# Shaping a nanobody against archaeal ribosomal protein uL29

A methionine, flexible and sulfur-bearing, opens the chain of archaeal large ribosomal subunit protein uL29. It sits in a loop beside helices rich in charged residues, and this region is the site for a 126-residue nanobody. Nothing here is tested at the bench: all structures and binding effects are computed.

Target: MAALKTADIRNMSVEERNQKLKELRDELMHERGVSAMGGAPSSPGAIRALRLNIARILTVQKEEEEI

Starting nanobody: DVQLVESGGGLVQAGGSLRVSCAASGRTARLHAMGWFRQAPGKEREFVAAIDLWSSTTYYADSVKGRFTISRDSAKNTVYLQMNSLKPEDTAVYYCAAGKSDPEEFLSNPDAVDYWGQGTQVTVSS

The two are predicted to dock like this:
């Protein structure tokens, strides 16, 4: 999974950041659920990549005082 | 995995307008690009428009530039193609496309598309 650019995240609206965050969290739940049942991940490092992008969005949300 | 459902196609008179939409569902977090291709009878599928889902940057084929506008709902994984000043030459099946690659790759490489919709017919009568 490609890294979200901080500039793109900063240009998002509050609603867009929340929507992207929801999508990433849902995908993370999916990846963790598959792993817990012994399935293969979508790609090597998928969980780490998802967690990094979630962290990038949360960092911008904190900077913008949305959370 | 990802499902794409098009709607809004139909019959319209030349010079008219039509809006088609595409809703993406399923595992959409990895999508970077959504867009539209079209295929007229006896012709190859051709690029129409694409949007970067992260930056909202838009891309258009020269044949539709100034007449068609791609946009998206910021709170949903839905993209729209507003088609104005329609010509009989725009008659085609319009396919929603989505992918994990940059939308620029759609312009030159249909193999960059990871997911296709079933298509919606747009017919422009004179």
């Amino acid at each position: 999974m490609a890294a979200l650019k901080t500039a793109d995240i900063r240009n998002m609206s509050v609603e867009e950041r929340n929507q992207k965050l929801k999508e990433l969290r849902d995908e993370l739940m999916h990846e963790r659920g598959v792993s817990a049942m012994g399935g293969a991940p979508s790609s090597p490092g998928a969980i780490r990549a998802l967690r990094l992008n979630i962290a990038r969005i949360l960092t911008v949300q904190k900077e913008e005082e949305e959370i | 995995d990802v499902q794409l459902v098009e709607s809004g196609g139909g019959l319209v008179q030349a010079g008219g307008s039509l809006r088609v939409s595409c809703a993406a569902s399923g595992r959409t977090a990895r999508l970077h690009a959504m867009g539209w291709f079209r295929q007229a009878p006896g012709k190859e599928r051709e690029f129409v428009a694409a949007i970067d889902l992260w930056s909202s940057t838009t891309y258009y084929a020269d044949s539709v530039k100034g007449r068609f506008t791609i946009s998206r709902d910021s709170a949903k994984n839905t993209v729209y193609l507003q088609m104005n000043s329609l010509k009989p030459e725009d008659t085609a099946v319009y396919y929603c496309a989505a992918g994990k690659s940059d939308p620029e790759e759609f312009l030159s490489n249909p193999d960059a598309v990871d997911y296709w919709g079933q298509g919606t017919q747009v017919t422009v009568s004179s």

Numbering is sequential along each chain, with no antibody scheme. Mutations are always in the binder, mostly in its recognition loops, CDR1 to CDR3. Each design is compared with the best so far, called the working design.

## Ala33Gly/Trp54Phe/Leu107Gly/Asp111Glu

What happens with a smaller ring in CDR2? Binder Trp54 rests against target Ala2 and Leu4, while the other mutated residues make no lasting contact.

Predicted binding is reduced, and the design has no reliable placement. Phenylalanine may cover too little surface, and the new glycines may loosen the loops.

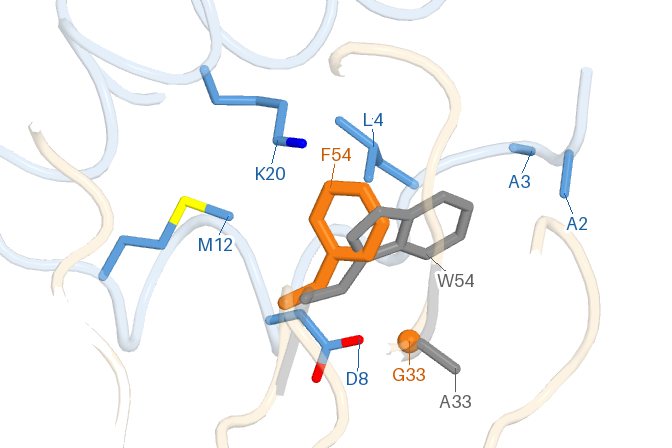
Trp54Phe and Ala33Gly overlaid on the earlier pose near target Ala2 and Leu4, with old side chains gray, new ones orange and target residues blue. The close-ups each come from a single predicted structure, whose polar contacts are dashed; the discussion ignores those that don't recur across predictions.

## Arg27Thr/Arg30Trp/Leu31Asp/Trp54Met

How does CDR1 fare without its arginines? Binder Arg27 forms salt bridges with target Glu27 and Glu31, lies against His30 and hydrogen-bonds to Ser42. Binder Arg30 grazes target Met1 and Ser42, binder Leu31 brushes target Lys20, and Trp54 changes too.

The design ranks lower, with an uncertain pose. Threonine cannot form those salt bridges, one plausible cost among several.

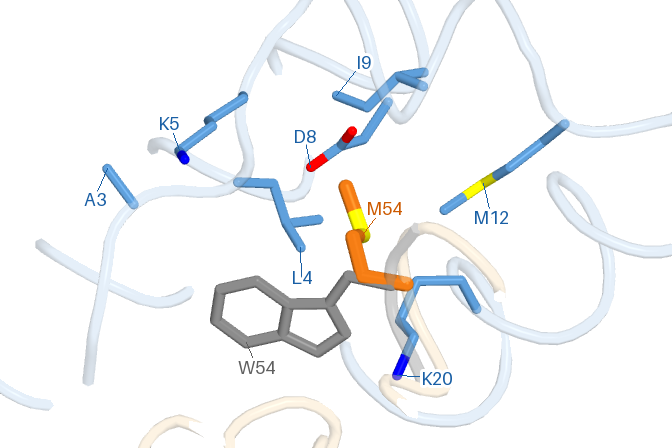
Trp54Met overlaid on the earlier pose near target Leu4, Met12 and Lys20.

## Arg27His/Arg30Thr/Trp54Leu

Can histidine and leucine take over? They replace the binder's salt-bridging Arg27 and the Trp54 beside target Leu4, while threonine replaces the lightly engaged Arg30.

This set is predicted to diminish binding, and no clear arrangement emerges. Histidine is short and usually neutral, probably a weak partner for the target's glutamates.

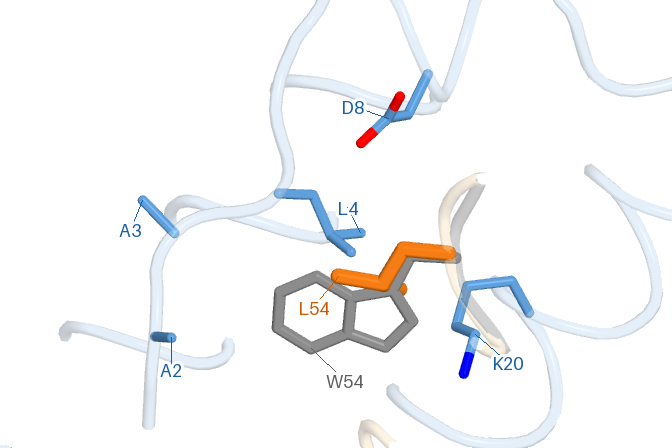
Trp54Leu overlaid on the earlier pose near target Ala2 and Leu4.

## Arg27Tyr/Thr28Ile/Arg30Lys/Trp54Leu

What about tyrosine facing the target's Glu27 and His30? Binder Arg27 and Trp54 again give up their places, along with Thr28, which skims target Glu23, and Arg30, near target Met1.

The design comes out behind in the prediction, without a dependable pose. Tyrosine could stack on histidine but lacks a charge, and leucine offers less surface than tryptophan.

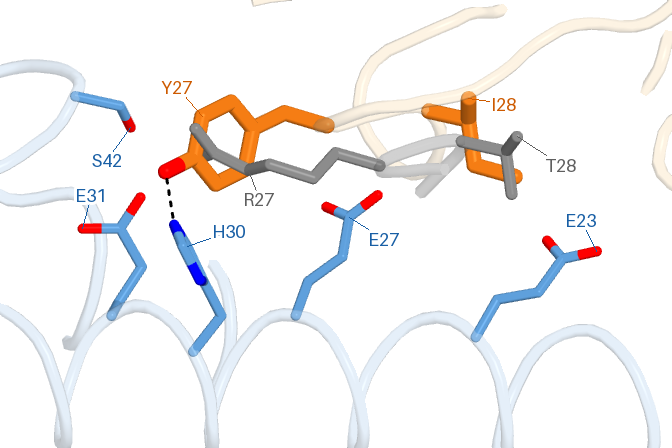
Arg27Tyr and Thr28Ile near target Glu23, Glu27 and His30.

## Arg27Gly/Ala29Pro/Arg30Tyr/Ser55Gly

What follows from altering backbone flexibility? Binder Ala29 nestles against target Glu23, Leu24 and Glu27, and binder Ser55 just reaches target Asp8. Both CDR1 arginines are also replaced.

The combination is predicted to be damaging, and its placement is unresolved. Glycine deletes the salt bridges of binder Arg27, and proline may distort the loop.

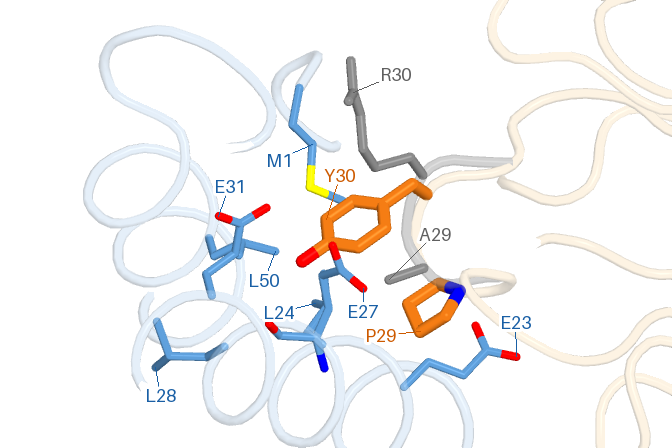
Ala29Pro and Arg30Tyr overlaid on the earlier pose near target Met1, Glu23 and Glu27.

## Arg30Ser/Asp52Asn/Ser55Gly/Asp102Asn

What do changes at the fringe of the interface do? Binder Arg30 and Ser55 touch the target only faintly, and binder Asp52 and Asp102 have no stable partner.

Predicted binding is greatly improved, and this becomes the working design. Binder Ser30 lies against target Met1, Asn52 hydrogen-bonds to target Asp8, Gly55 still grazes that aspartate, and Asn102 brushes target Ala2 and Ala3.

The pose shifts. Binder Arg27 gains a hydrogen bond to target His30, and binder His32 meets target Ala2 and Leu4. The binder's Ala29, Ser74 and Asn77 lose the target's Leu24, Glu16 and Glu23, respectively. Asp52Asn plausibly turns repulsion from target Asp8 into attraction, though no mutation is isolated.

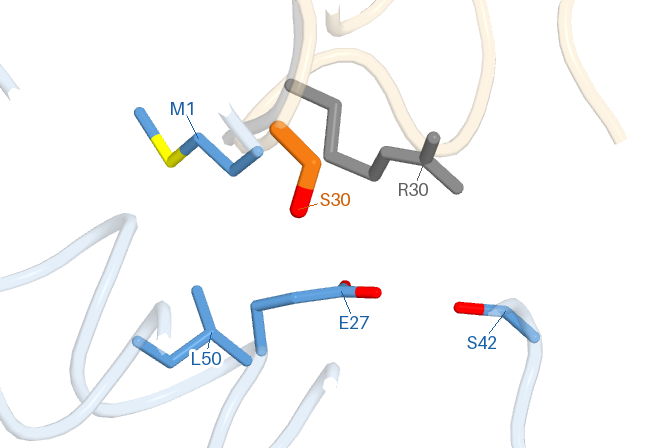
Arg30Ser near target Met1, Glu27 and Leu50.

## Arg27His/Ser30Phe/Asn52Val/Lys100Thr

How much do the polar contacts matter? Binder Arg27 engages target Glu27 and His30, Ser30 meets target Met1, and Asn52 bonds to target Asp8. Binder Lys100 hydrogen-bonds to target Ser42 and, backbone to backbone, to target Ala2.

The design ranks far lower and has no trustworthy pose. Valine's side chain cannot hydrogen-bond, and histidine probably weakens the charge pairing.

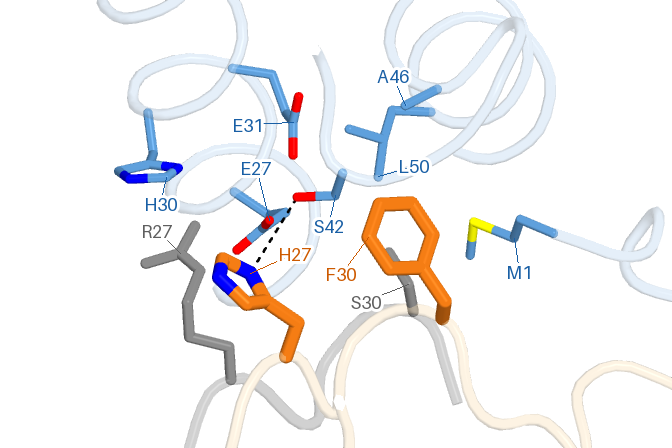
Ser30Phe and Arg27His near target Met1, Glu27 and His30.

## His32Ile/Glu105Asp/Pro110Arg

What does an aliphatic side chain do beside the target's first residues? Binder His32 leans on target Ala2 and Leu4, while Glu105 and Pro110 in CDR3 make no persistent contact.

These mutations are predicted to boost binding, and all enter the working design. Binder Ile32 keeps both partners and adds target Met1, whereas Asp105 and Arg110 remain unengaged. Isoleucine likely suits this nonpolar patch, though the CDR3 changes may contribute indirectly.

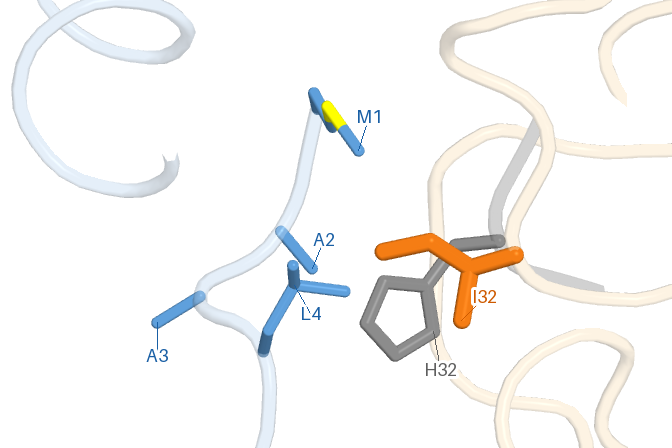
His32Ile beside target Met1, Ala2 and Leu4.

## Arg27Asn/Ala29Ile/Ser30Phe/Lys100Ala

How does added bulk in CDR1 play out? Binder Ala29 sits against target Glu23 and Glu27, and Ser30 against target Met1. The binder's salt-bridging Arg27 and backbone-bonded Lys100 are shortened.

Predicted binding is sharply reduced, with no convincing placement. The larger side chains may crowd the target, and asparagine forfeits arginine's charge.

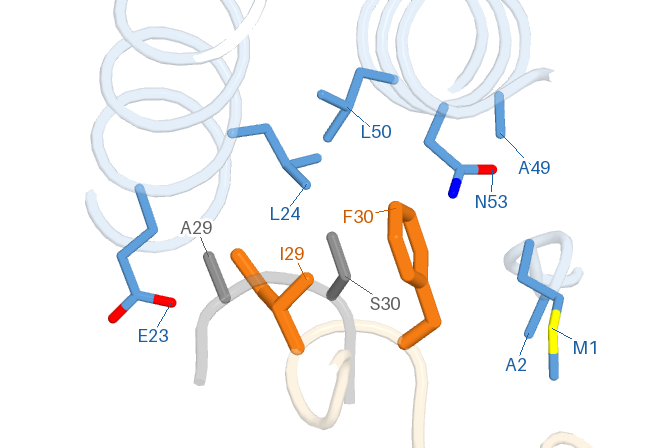
Ala29Ile and Ser30Phe near target Met1, Glu23 and Leu24.

## Arg27Lys/Ala29Asp/Asn52Asp/Asn102Thr

What if the charges are rearranged? Binder Arg27 and Ala29 face the target's glutamates, Asn52 bonds to target Asp8, and Asn102 skims target Ala2, Ala3 and Lys5.

This design falls far behind in the prediction, and its pose is indeterminate. Both new aspartates would face acidic target residues, so repulsion is likely. Lysine's own effect cannot be separated.

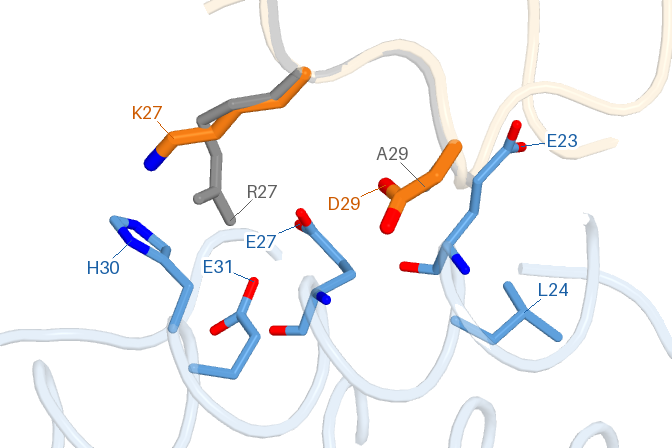
Arg27Lys and Ala29Asp overlaid on the earlier pose near target Glu23, Glu27 and Glu31.

## Ser30Thr/Ile32Thr/Lys100Leu/Asn102Ser

What comes of remodelling the contacts with the target's opening loop? Binder Ser30 and Ile32 share target Met1, Ile32 also covers target Ala2 and Leu4, Lys100 bonds to that alanine's backbone, and Asn102 hovers nearby.

The set is predicted to be very damaging, leaving no reliable pose. Binder Thr32 offers less nonpolar surface than isoleucine, and Leu100 might disturb the backbone pairing.

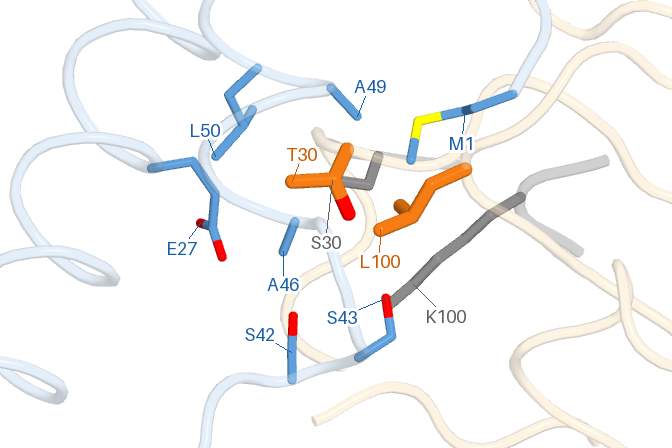
Lys100Leu and Ser30Thr near target Met1, Ser42 and Leu50.

## Arg27Met/Ser30Ala/Ser101Asp/Asn102Asp

How does a more acidic binder behave? Binder Arg27 pairs with target Glu27 and Glu31, and Ser30 touches target Met1. Binder Ser101 and Asn102 lightly brush target Ala2.

It ranks much lower, with its placement in doubt. Methionine has length but no charge, and the aspartates may sit poorly beside a nonpolar stretch.

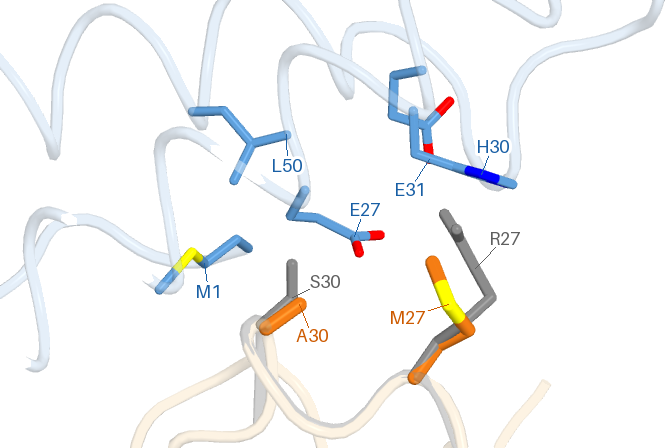
Arg27Met and Ser30Ala overlaid on the earlier pose near target Met1, Glu27 and Glu31.

## Ser30Tyr/Leu53Asn/Trp54Asn/Ser101Lys

What if CDR2 turns polar? Binder Trp54 now lies among target Met1, Leu4, Met12, Lys20, Leu24 and Ile57. The binder's Ser30 meets target Met1, while its Leu53 and Ser101 graze target Lys20 and Ala2, respectively.

The mutations are predicted to diminish binding severely, and no firm pose results. Asparagine probably leaves the tryptophan's largely hydrophobic pocket unfilled.

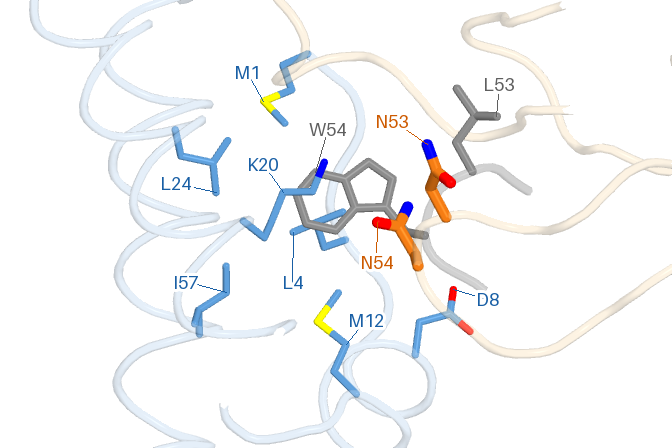
Trp54Asn and Leu53Asn near target Leu4, Met12, Lys20 and Leu24.

## Ser30Leu/Leu31Ile/Ile32Phe/Trp54Tyr

Can other nonpolar and aromatic shapes serve? Binder Ser30, Ile32 and Trp54 all touch target Met1, while binder Leu31 has no steady partner.

Predicted binding is greatly reduced, although a pose is obtained. Binder Leu30 reaches target Met1, Glu27 and Leu50, Ile31 stays unengaged, and Phe32 trades target Met1 for Ala3. Binder Tyr54 retains only target Leu4, Met12 and Lys20. Binder Arg72 gains a salt bridge to target Glu16, but Glu104 loses one to target Lys5. A less completely filled pocket probably outweighs the new contacts.

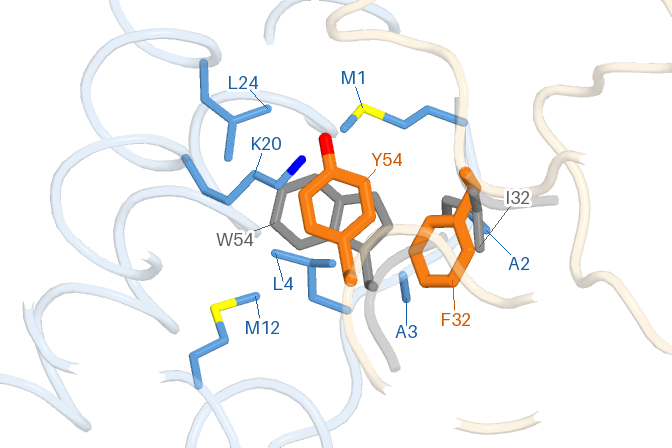
Trp54Tyr and Ile32Phe near target Met1, Leu4 and Met12.

## Ser30Thr/Thr57Ser/Phe106Leu/Asp111Ser

What happens when most changes lie off the interface? Of these binder residues, only Ser30 has a lasting contact, with target Met1.

The set is predicted to be advantageous and joins the working design. Binder Thr30 keeps that contact, the other new residues stay unengaged, and binder Ala29 loses target Glu27. The contacts do not explain the gain. Binder Thr30 also appears in lower-ranked designs, so it cannot simply take the credit.

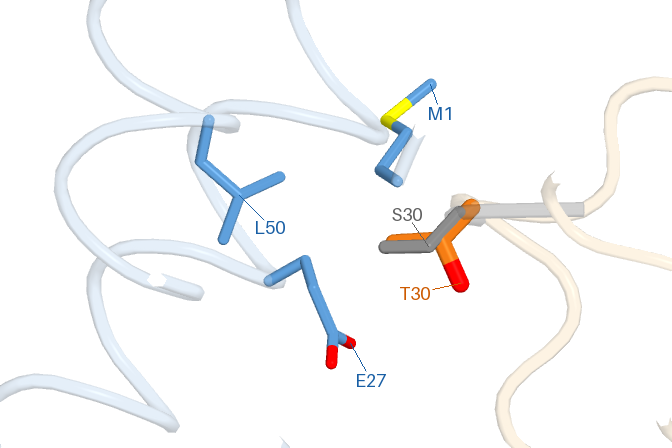
Ser30Thr near target Met1, Glu27 and Leu50.

## Leu53Phe/Gly55Ala/Ser101Val/Glu104Gln

What about larger marginal residues and one less charge? The binder's Leu53, Gly55 and Ser101 skim the target's Lys20, Asp8 and Ala2, respectively. Binder Glu104 forms a salt bridge with target Lys5.

The design ranks far lower, without a credible pose. Glutamine gives up the salt bridge, and bulkier neighbours may displace binder Trp54.

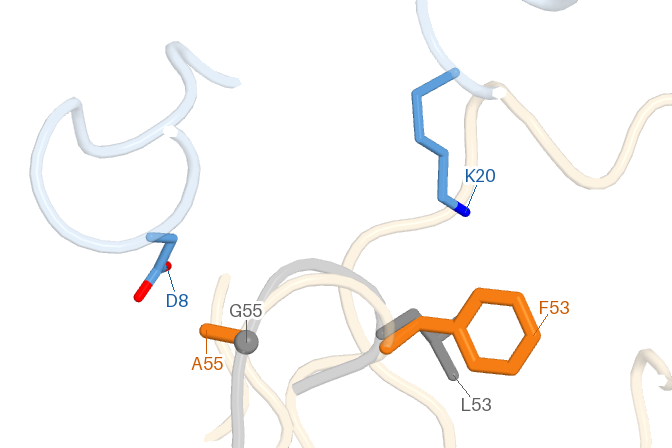
Gly55Ala and Leu53Phe overlaid on the earlier pose near target Asp8 and Lys20.

## Which design ranks highest?

The best carries Arg30Thr/His32Ile/Asp52Asn/Ser55Gly/Thr57Ser/Asp102Asn/Glu105Asp/Phe106Leu/Pro110Arg/Asp111Ser. It ranks far above the start, with a confidently predicted interface.

Final nanobody: DVQLVESGGGLVQAGGSLRVSCAASGRTATLIAMGWFRQAPGKEREFVAAINLWGSSTYYADSVKGRFTISRDSAKNTVYLQMNSLKPEDTAVYYCAAGKSNPEDLLSNRSAVDYWGQGTQVTVSS

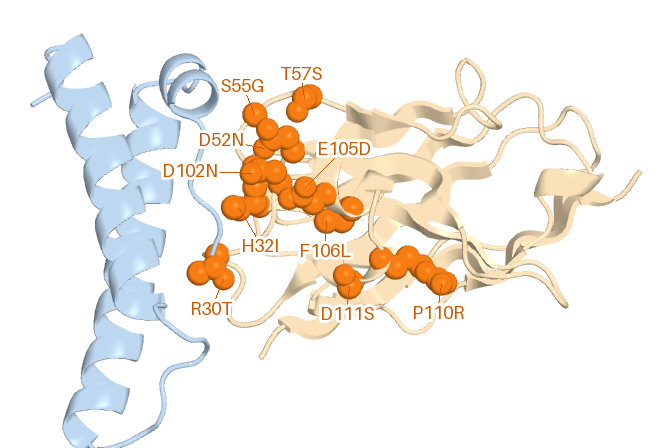
The final complex, with the target pale blue, the binder pale orange and side chains that differ from the start as orange spheres.

## What does this target want from a binder?

The predictions favor nonpolar cover over the target's first residues. Binder Trp54 fills the pocket around target Met1, Leu4, Met12 and Leu24, Ile32 covers target Met1, Ala2 and Leu4, and a small Ser30 or Thr30 rests on the methionine.

Around that core, they favor matched polar partners. Binder Arg27 meets target Glu27 and His30, neutral Asn52 bonds to target Asp8, and Glu104 pairs with target Lys5, which binder Asn102 also touches. Binder Lys100 bonds backbone to backbone with target Ala2, and a compact Ala29 fits against target Glu23.

The predictions argue against replacing binder Arg27, Trp54 or Lys100, adding bulk at binder positions 29 and 30, or placing acids opposite the target's Asp8 and helical glutamates. Because mutations always come in groups, each of these preferences remains an inference.